Client: The target is a guanylate cyclase from Alphaproteobacteria, with this sequence: MKGLIFTELLAMADEAVGEDRVDHVISGCPLSGGGAYSAVGNYPSSDLIALVQGFSGETGLSVADLQKAFGHWMLKYFSSSYTHFFITKRTAFELLESVEEEIHVEVKKLHQDVDLPTFESTFPSPGVMVLTYRSRRGLVDFCEGLIEATLDHYGEKGTITRDVRQLENLTVADFTITLEAVK

The starting design is a 70-residue minibinder: SRRRRLLAAFRKLQNNEPLSDAEMQFLFRVFQERFDPRFREEFLNGKLSRRRFYRIISRFALEFLRYLHN

The two are predicted to dock like this:
């Protein structure tokens, strides 16, 4: 798992609860890097699981809520670090549709991590998108948080429902995104 | 050369190898004007944690490695 995930998770935690409480959580977790992650390094996904569970215990927030909050945090990071992907799109649906064909292509050029989630999108009716997420990591609540934050980024409101299933070691989630009728 | 020292330090970060104190001092000297003033002051006073230093420096490593690949 790419070290950027860890550096940003700990940055979010530092802002939310302060560095001393974050250091306390880290000291209680069996981490491969001891909490000194590098964004360009690679670390086991078990470290992510341990940290999220540790923060869940420290804050009283559920693992799902923490993943969604982290999705919002990471969207802010992506929109500031990869601004050109966001400013060339007019809507959240345009951005979400572009993830597989544009954003993941650029990420693969810069990173050798071949275990990226895949996305497919369909548009069953105006204002409705079905985004199909497939990943071995199964971070469904994180993905939902990214979708929520994408809607927020473009000033759009809507509802998100999901249908999650397991296919051997692959998690498949169909997110149905329904925009509010504003006109 | 300065470029070679930068590349060597950033490749240690990619390979999950710990930086020495000398390497941390070198990276700080190269990038100190890009640090938030609070964190720059904390480093100078020996109060900046490894965790925070690695977060700051690894953002610069991402930019540098993108430059080399482009």
């Amino acid at each position: 798992m790419k070290g950027l995930i860890f550096t940003e998770l700990l940055a979010m935690a530092d802002e939310a609860v302060g560095e001393d409480r974050v250091d306390h959580v880290i000291s209680g977790c069996p981490l491969s890097g001891g909490g000194a992650y590098s964004a360009v390094g690679n670390y086991p996904s078990s470290d992510l699981i341990a940290l999220v569970q540790g923060f869940s215990g420290e804050t009283g927030l559920s693992v799902a809520d923490l993943q969604k909050a982290f999705g919002h945090w990471m969207l802010k990071y992506f929109s500031s670090s990869y601004t050109h992907f966001f400013i060339t799109k007019r809507t959240a649906f345009e951005l979400l549709e572009s993830v597989e064909e544009e954003i993941h292509v650029e990420v693969k050029k810069l990173h050798q991590d071949v275990d990226l989630p895949t996305f497919e999108s369909t548009f069953p009716s105006p204002g409705v998108m079905v985004l199909t997420y497939r990943s071995r990591r199964g971070l469904v609540d994180f993905c939902e948080g990214l979708i929520e934050a994408t809607l927020d980024h473009y000033g759009e409101k809507g509802t998100i429902t999901r249908d999650v299933r397991q296919l051997e070691n692959l998690t498949v989630a169909d997110f149905t995104i329904t925009l509010e009728a504003v006109k | 050369s300065r470029r070679r020292r930068l590349l060597a330090a950033f490749r240690k970060l990619q390979n999950n190898e710990p930086l020495s104190d000398a390497e941390m001092q070198f990276l700080f000297r190269v990038f100190q004007e890009r640090f938030d003033p609070r964190f720059r002051e904390e480093f100078l006073n020996g109060k900046l944690s490894r965790r925070r230093f690695y977060r700051i420096i690894s953002r610069f490593a991402l930019e540098f490695l993108r430059y080399l690949h482009n």

How does it sit on the target?

Consultant: Every structure and outcome here is computed, not measured. The binder leans mainly on its helix 4. At one end, Arg51 and Arg52 form salt bridges with an acidic patch made of target Asp14, Glu19 and Asp23. Further along, binder Arg55 lies against target Ala11, and binder Ser58 and Leu62 meet the target loop from Ser38 to Val40. At the far end, binder Arg66 and His69 reach target Leu110. Binder Leu13, Gln14 and Asn16, in and just after helix 1, also line that target loop, as far as Tyr43.

Client: Call the best design so far the parent. What does Arg66Trp do in the first round?

Consultant: Predicted binding is about unchanged. The arginine hydrogen-bonds to target Tyr82 and rests against it and Leu110, while tryptophan keeps only Leu110. The Tyr82 contact therefore seems dispensable, and the parent stays.

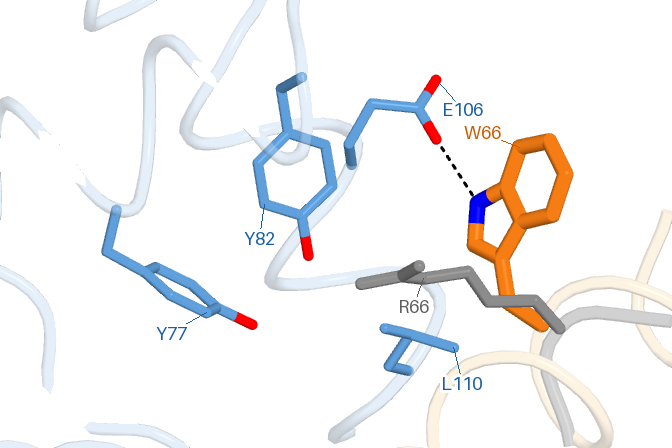
Arg66Trp near target Tyr82 and Leu110, with the old side chain gray, the new one orange and target residues blue. Here and below, any dashes link polar atoms that lie close in one sampled model; only those that persist from model to model count as bonds in the text.

Client: And His69Asn?

Consultant: The design is about as likely to bind, by the model. At the tip of helix 4, histidine sits on target Leu110, whereas the smaller asparagine only grazes Lys109 and Leu110. That packing apparently contributes little. His69 remains.

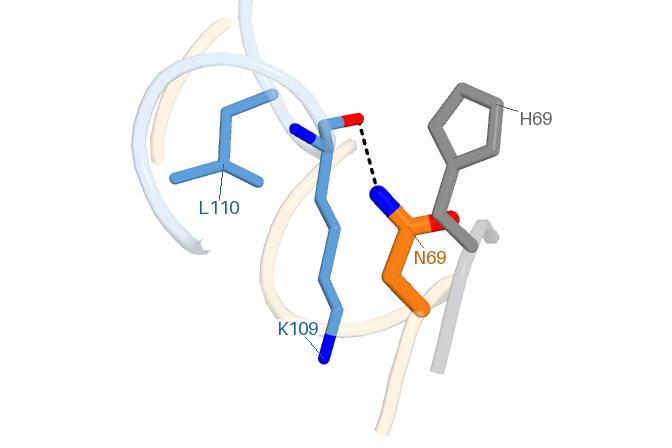
His69Asn beside target Lys109 and Leu110.

Client: What about Arg55Met?

Consultant: It is predicted to boost binding greatly, and becomes the parent. Arginine touched only target Ala11, but methionine settles against Thr7, Leu10 and Ala11. A flexible, uncharged side chain probably suits this largely nonpolar stretch of helix better than a charge that needs water around it. Binder Leu13 also gains a backbone hydrogen bond to target Ser38.

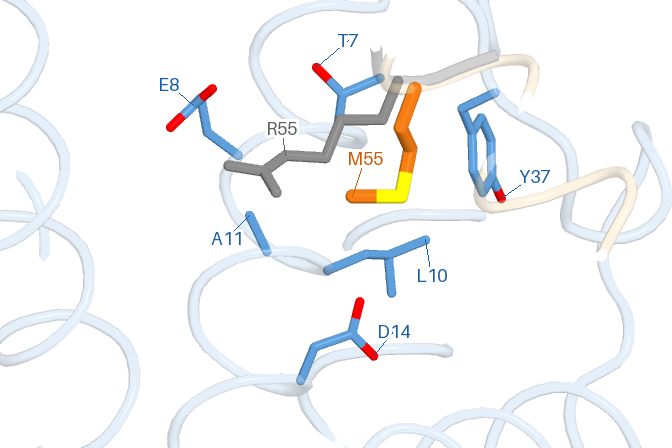
Arg55Met with target Thr7, Leu10 and Ala11.

Client: How does Leu13Phe + Arg51Tyr + Arg52Lys + Leu62Phe fare?

Consultant: It is far less likely to bind, by the model, and has no reliable placement. In the parent, Arg51 pairs with target Asp14 and Asp23, and Arg52 with target Asp14 and Glu19. Binder Leu13 touches target Ser38, and binder Leu62 touches target Leu4 and Val40. Losing the charge at 51 or enlarging the leucines could be responsible, but this round cannot separate them.

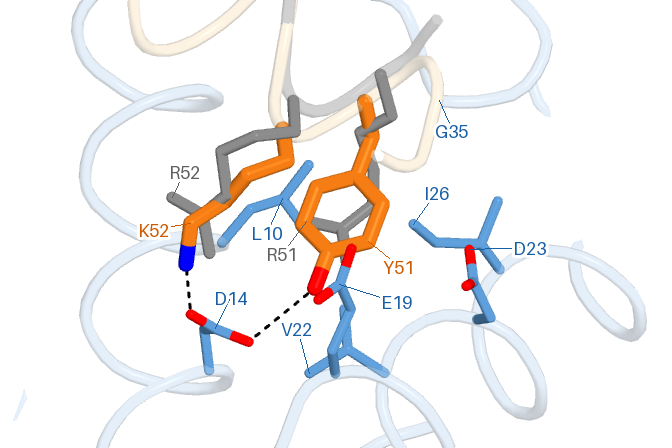
Arg51Tyr + Arg52Lys near target Asp14, Glu19 and Asp23.

Client: And Leu13Asn + Ser58Trp + Arg59His + Leu62Gln?

Consultant: This set is predicted to diminish binding sharply, leaving no trustworthy complex. The parent's small Ser58 fits against target Ser38 and Ala39 and hydrogen-bonds to the Ala39 backbone, so tryptophan may not fit. The set also removes binder Arg59, which pairs with target Glu8, and makes the interface leucines at 13 and 62 polar. Any of these could contribute.

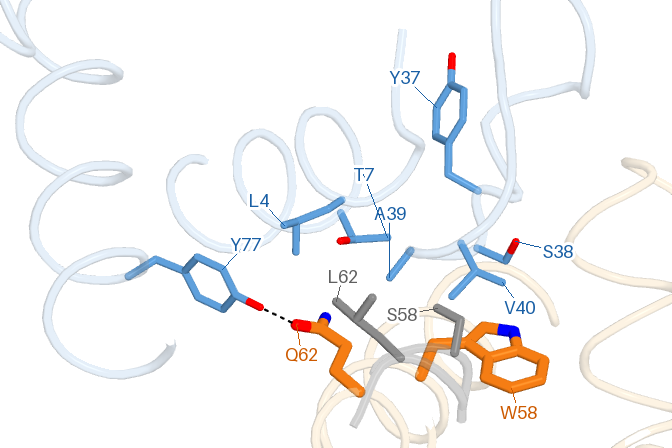
Ser58Trp + Leu62Gln near target Leu4, Ser38, Ala39 and Val40.

Client: What does Ile57Met do?

Consultant: It makes the design less likely to bind, by the model. Neither residue at this helix 4 position holds a lasting contact with the target, but its neighbours shift. Binder Ser58 loses target Ser38, binder Leu62 trades target Leu4 for Ala39, and binder Tyr54 gains target Tyr37. The effect looks indirect, perhaps through how the helix is seated.

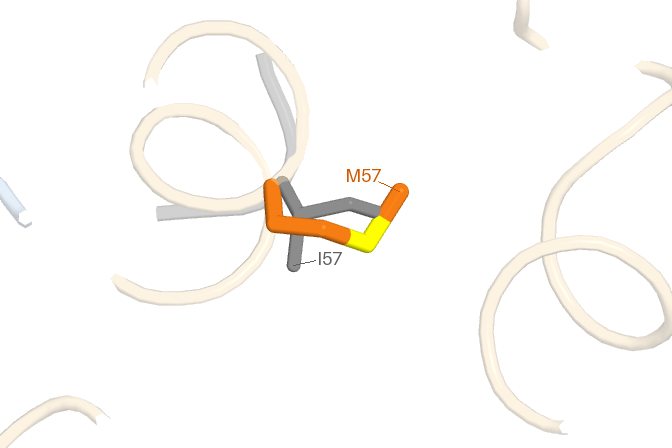
Ile57Met, with no target residue close enough to draw.

Client: How about Arg59Tyr?

Consultant: Predicted binding holds about level, so the parent keeps arginine. The salt bridge to target Glu8 gives way to a ring lying against target Leu4, Thr7 and Ala39, with hydrogen bonds to Thr7 and Glu8. Meanwhile binder Leu62 loses target Leu4. The gains and losses plausibly cancel.

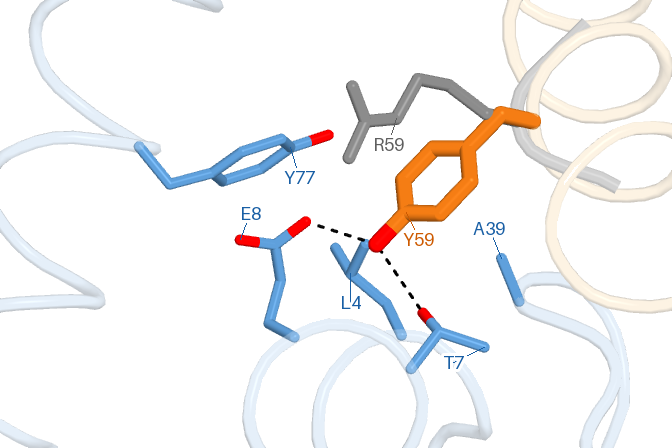
Arg59Tyr among target Leu4, Thr7, Glu8 and Ala39.

Client: What comes of Phe10Trp + Asn16His + Arg52Tyr + Leu62Arg?

Consultant: Binding is predicted to diminish greatly, and no dependable arrangement emerges. In the parent, Phe10 just brushes target Val40, while Asn16 hydrogen-bonds to the backbone of target Asn42 and touches Tyr43. The other mutations remove the charge behind Arg52's salt bridges and put a charge where Leu62 met nonpolar side chains. Those are reasonable suspects, though neither is isolated.

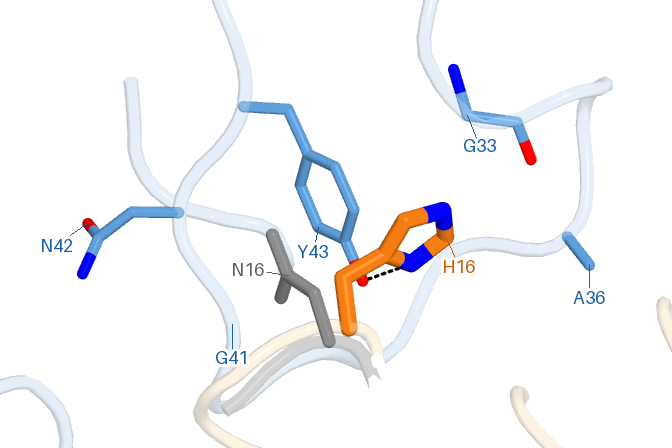
Asn16His near target Gly41, Asn42 and Tyr43.

Client: And Gln14Phe + Met55Ser + Ala61Glu + Arg66Tyr?

Consultant: By the model, this variant is much less likely to bind, and its position is uncertain. Serine is probably too short to cover the patch under Met55. Binder Gln14 and Ala61 both touched target Val40, which would now face a bulky ring and an acid, and binder Arg66 gives up its hydrogen bond to the backbone of target Ser81. The blame cannot be divided.

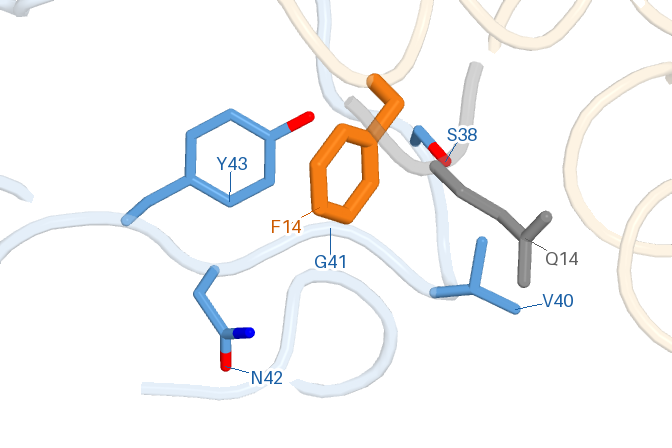
Gln14Phe beside the target loop from Ser38 to Tyr43.

Client: What happens with Arg52Glu?

Consultant: It is predicted to diminish binding. Arginine formed salt bridges with target Asp14 and Glu19. Glutamate loses them and places its own negative charge near Glu19, so attraction likely turns into repulsion.

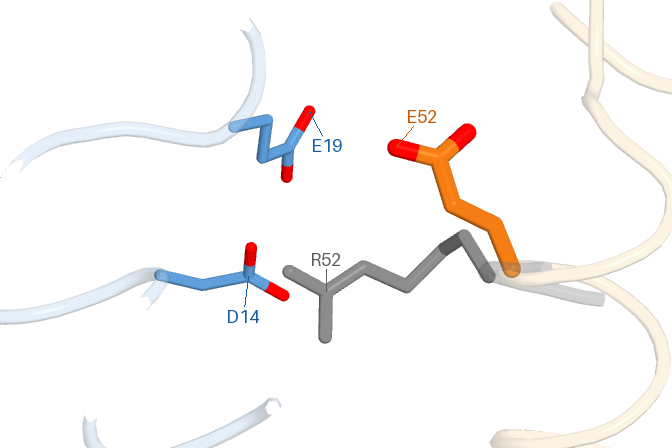
Arg52Glu facing target Asp14 and Glu19.

Client: And Arg52Val + Arg59Lys + Ala61Glu + His69Arg?

Consultant: The model rates it far less likely to bind and cannot place it with confidence. Valine cannot replace Arg52's salt bridges, and Glu61 again brings a charge toward target Val40. Lysine at 59 keeps the positive charge, while arginine at 69 replaces a histidine that touched target Leu110 and bonded to the Lys109 backbone. The changes at 52 and 61 look harsher, but that is inference.

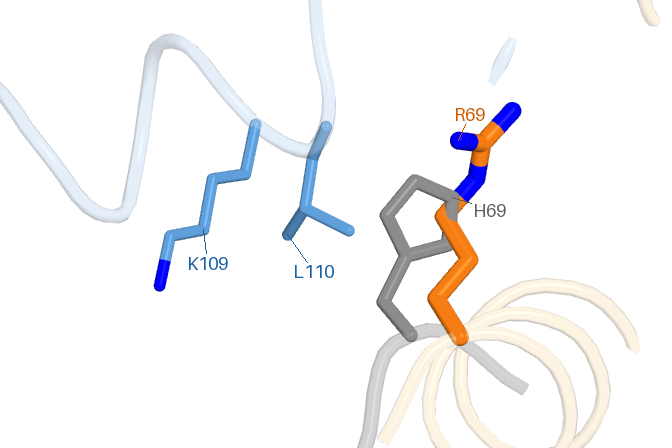
His69Arg next to target Lys109 and Leu110.

Client: What about Gln14Glu + Asn16Val + Phe31Tyr + Arg59Tyr?

Consultant: Together they are predicted to boost binding, and all four join Met55 in the parent. Glu14 touches target Val40 as glutamine did. Val16 gives up the hydrogen bond to target Asn42 and nestles against Gly41 and Tyr43. Tyr31, in helix 2, has no stable target contact. Tyr59 spreads over target Leu4, Thr7, Glu8 and Ala39, hydrogen-bonding to Thr7 and Glu8. Elsewhere, binder Arg66 gains a hydrogen bond to target Tyr82, binder Leu13 loses its bond to target Ser38, and binder Leu62 leaves target Leu4. Since Arg59Tyr alone made little difference, the gain presumably involves the other mutations.

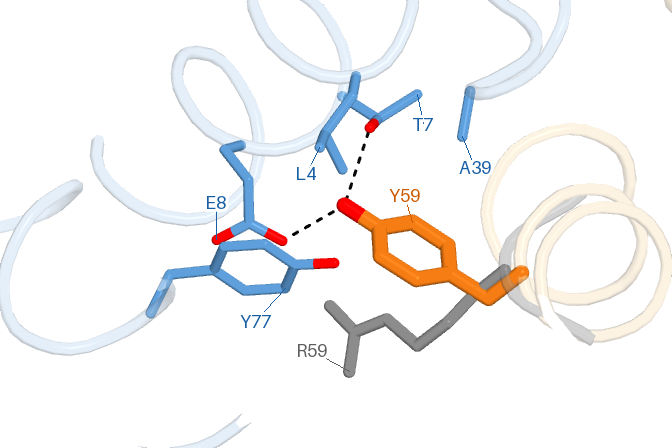
Arg59Tyr with target Leu4, Thr7, Glu8, Ala39 and Tyr77.

Client: What does Glu33Gly do?

Consultant: It leaves predicted binding much the same and is not kept. This helix 2 position makes no persistent target contact with either residue, which may explain the tolerance. Binder His69 picks up target Lys109 without evident benefit.

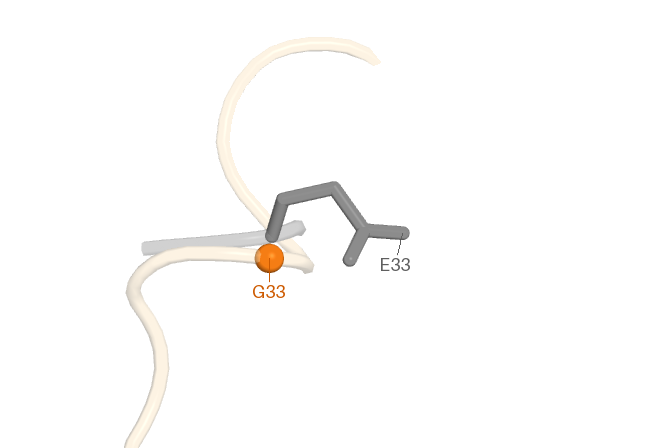
Glu33Gly, with no target residue within drawing range.

Client: And Leu13Pro + Tyr54Arg + Leu62Phe + Leu65Ala?

Consultant: That combination is predicted to diminish binding severely, with no credible pose. The parent's Leu62 and Leu65 both lie on target Val40, its Leu13 meets target Ser38, and its Tyr54 skims target Ala36 and Tyr37. Proline may distort helix 1, and enlarging one leucine while shrinking another may spoil the fit around Val40. No single cause is established.

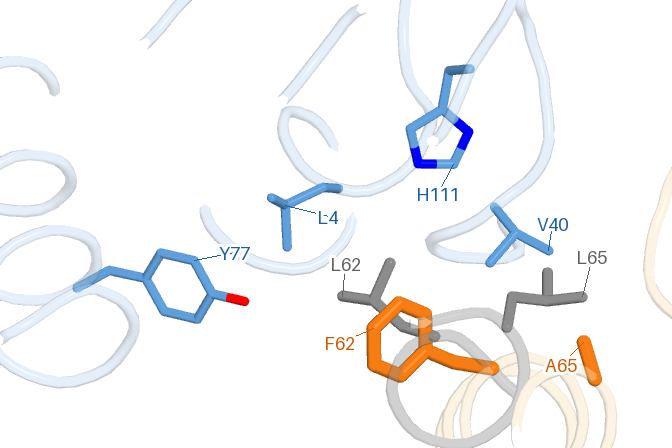
Leu62Phe + Leu65Ala near target Leu4, Val40, Tyr77 and His111.

Client: How does His69Asn fare on this parent?

Consultant: Again the design is about equally likely to bind, by the model. Histidine's packing on target Leu110 dwindles to a light touch, and binder Arg66 stops resting on target Tyr82. This end of the helix seems forgiving, and the parent is unchanged.

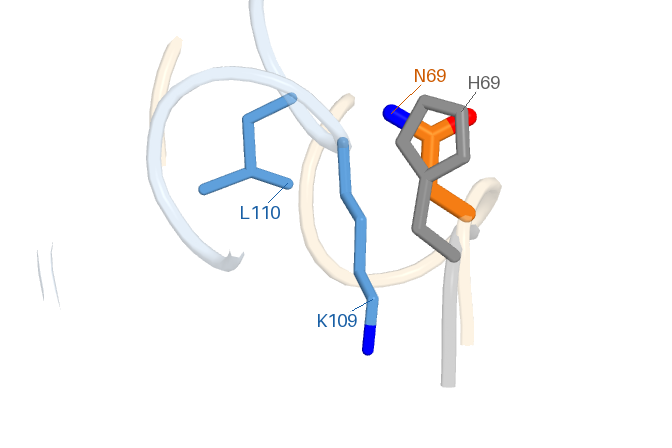
His69Asn with target Lys109 and Leu110.

Client: What about Arg52Lys alone?

Consultant: No real change in binding is predicted, and Arg52 stays. Lysine preserves the salt bridges to target Asp14 and Glu19 and lies against Glu19, though binder Met55 loses target Ala11. Set beside Arg52Glu, this suggests that positive charge matters more here than exact shape.

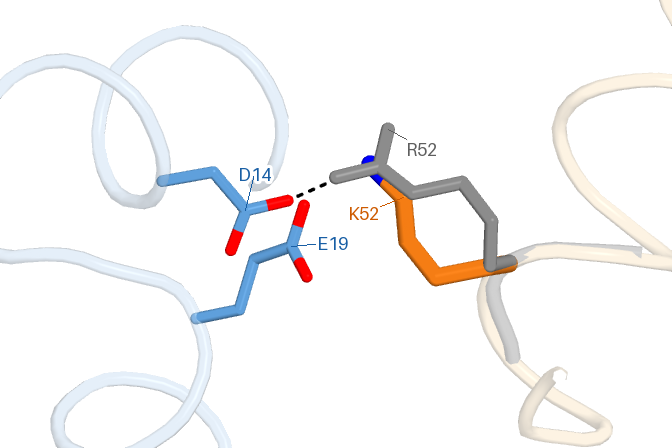
Arg52Lys facing target Asp14 and Glu19.

Client: And Glu14Gln?

Consultant: Predicted binding hardly moves, so Glu14 remains. Either side chain touches target Val40, and binder Tyr59 adds a contact with target Tyr77. The earlier joint gain thus seems not to need Glu14, leaving Val16, Tyr31 or some combination with Tyr59 as candidates.

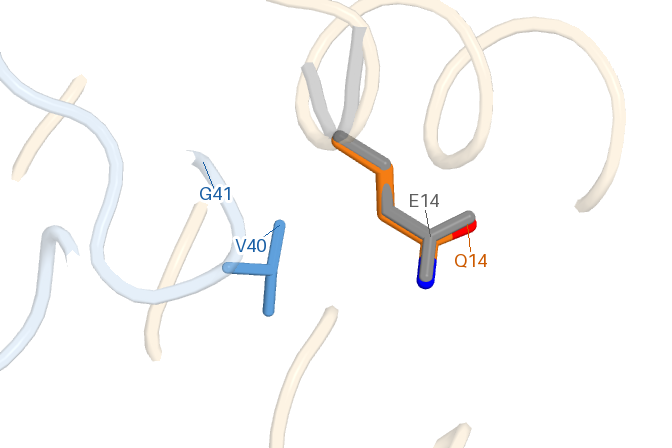
Glu14Gln beside target Val40 and Gly41.

Client: What does Arg51Val do?

Consultant: It makes the design far less likely to bind, by the model, with no convincing placement. Arginine bridged target Asp14 and Asp23 and lay against Ile26. Valine has neither the charge nor the reach. As a lone mutation, it points to Arg51 as an anchor, which may also help explain the earlier set containing Arg51Tyr.

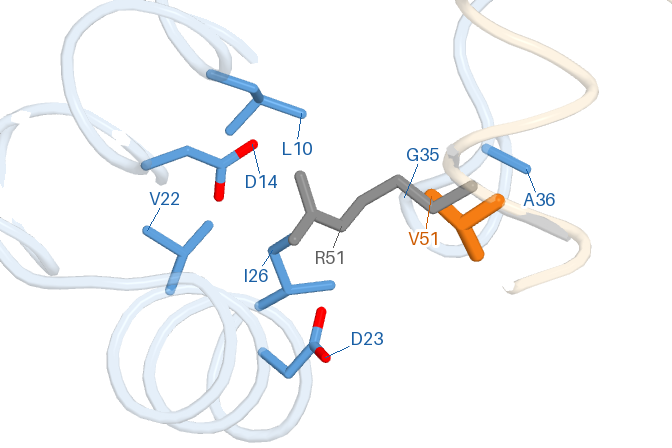
Arg51Val laid onto the parent's pose, near target Asp14, Asp23 and Ile26.

Client: Which design is best overall?

Consultant: The one carrying Gln14Glu + Asn16Val + Phe31Tyr + Arg55Met + Arg59Tyr. By the model, it is far more likely to bind than the start, and its interface is confidently predicted. Its sequence is: SRRRRLLAAFRKLENVEPLSDAEMQFLFRVYQERFDPRFREEFLNGKLSRRRFYMIISYFALEFLRYLHN

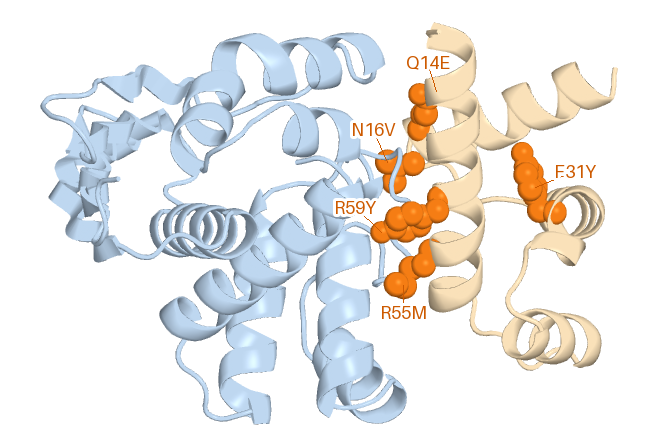
The final complex, with the target pale blue, the binder pale orange and side chains that differ from the start as orange spheres.

Client: So what does this target want from a binder?

Consultant: The predictions favor positive charge facing target Asp14, Glu19 and Asp23, supplied by arginine at binder position 51 and arginine or lysine at 52. Beside that, they favor nonpolar methionine at 55, over target Thr7, Leu10 and Ala11. Binder position 59 accepts arginine or tyrosine, and 14, 33, 66 and 69 tolerate the single changes tried.

Along the target loop from Ser38 to Tyr43, the favored binder has small Ser58 and Ala61, leucines at 13, 62 and 65, and valine at 16, though these were varied only in groups. The predictions argue against losing Arg51, placing an acid at 52 or swapping Ile57 for methionine, and more tentatively against adding bulk or charge where helix 4 meets that loop.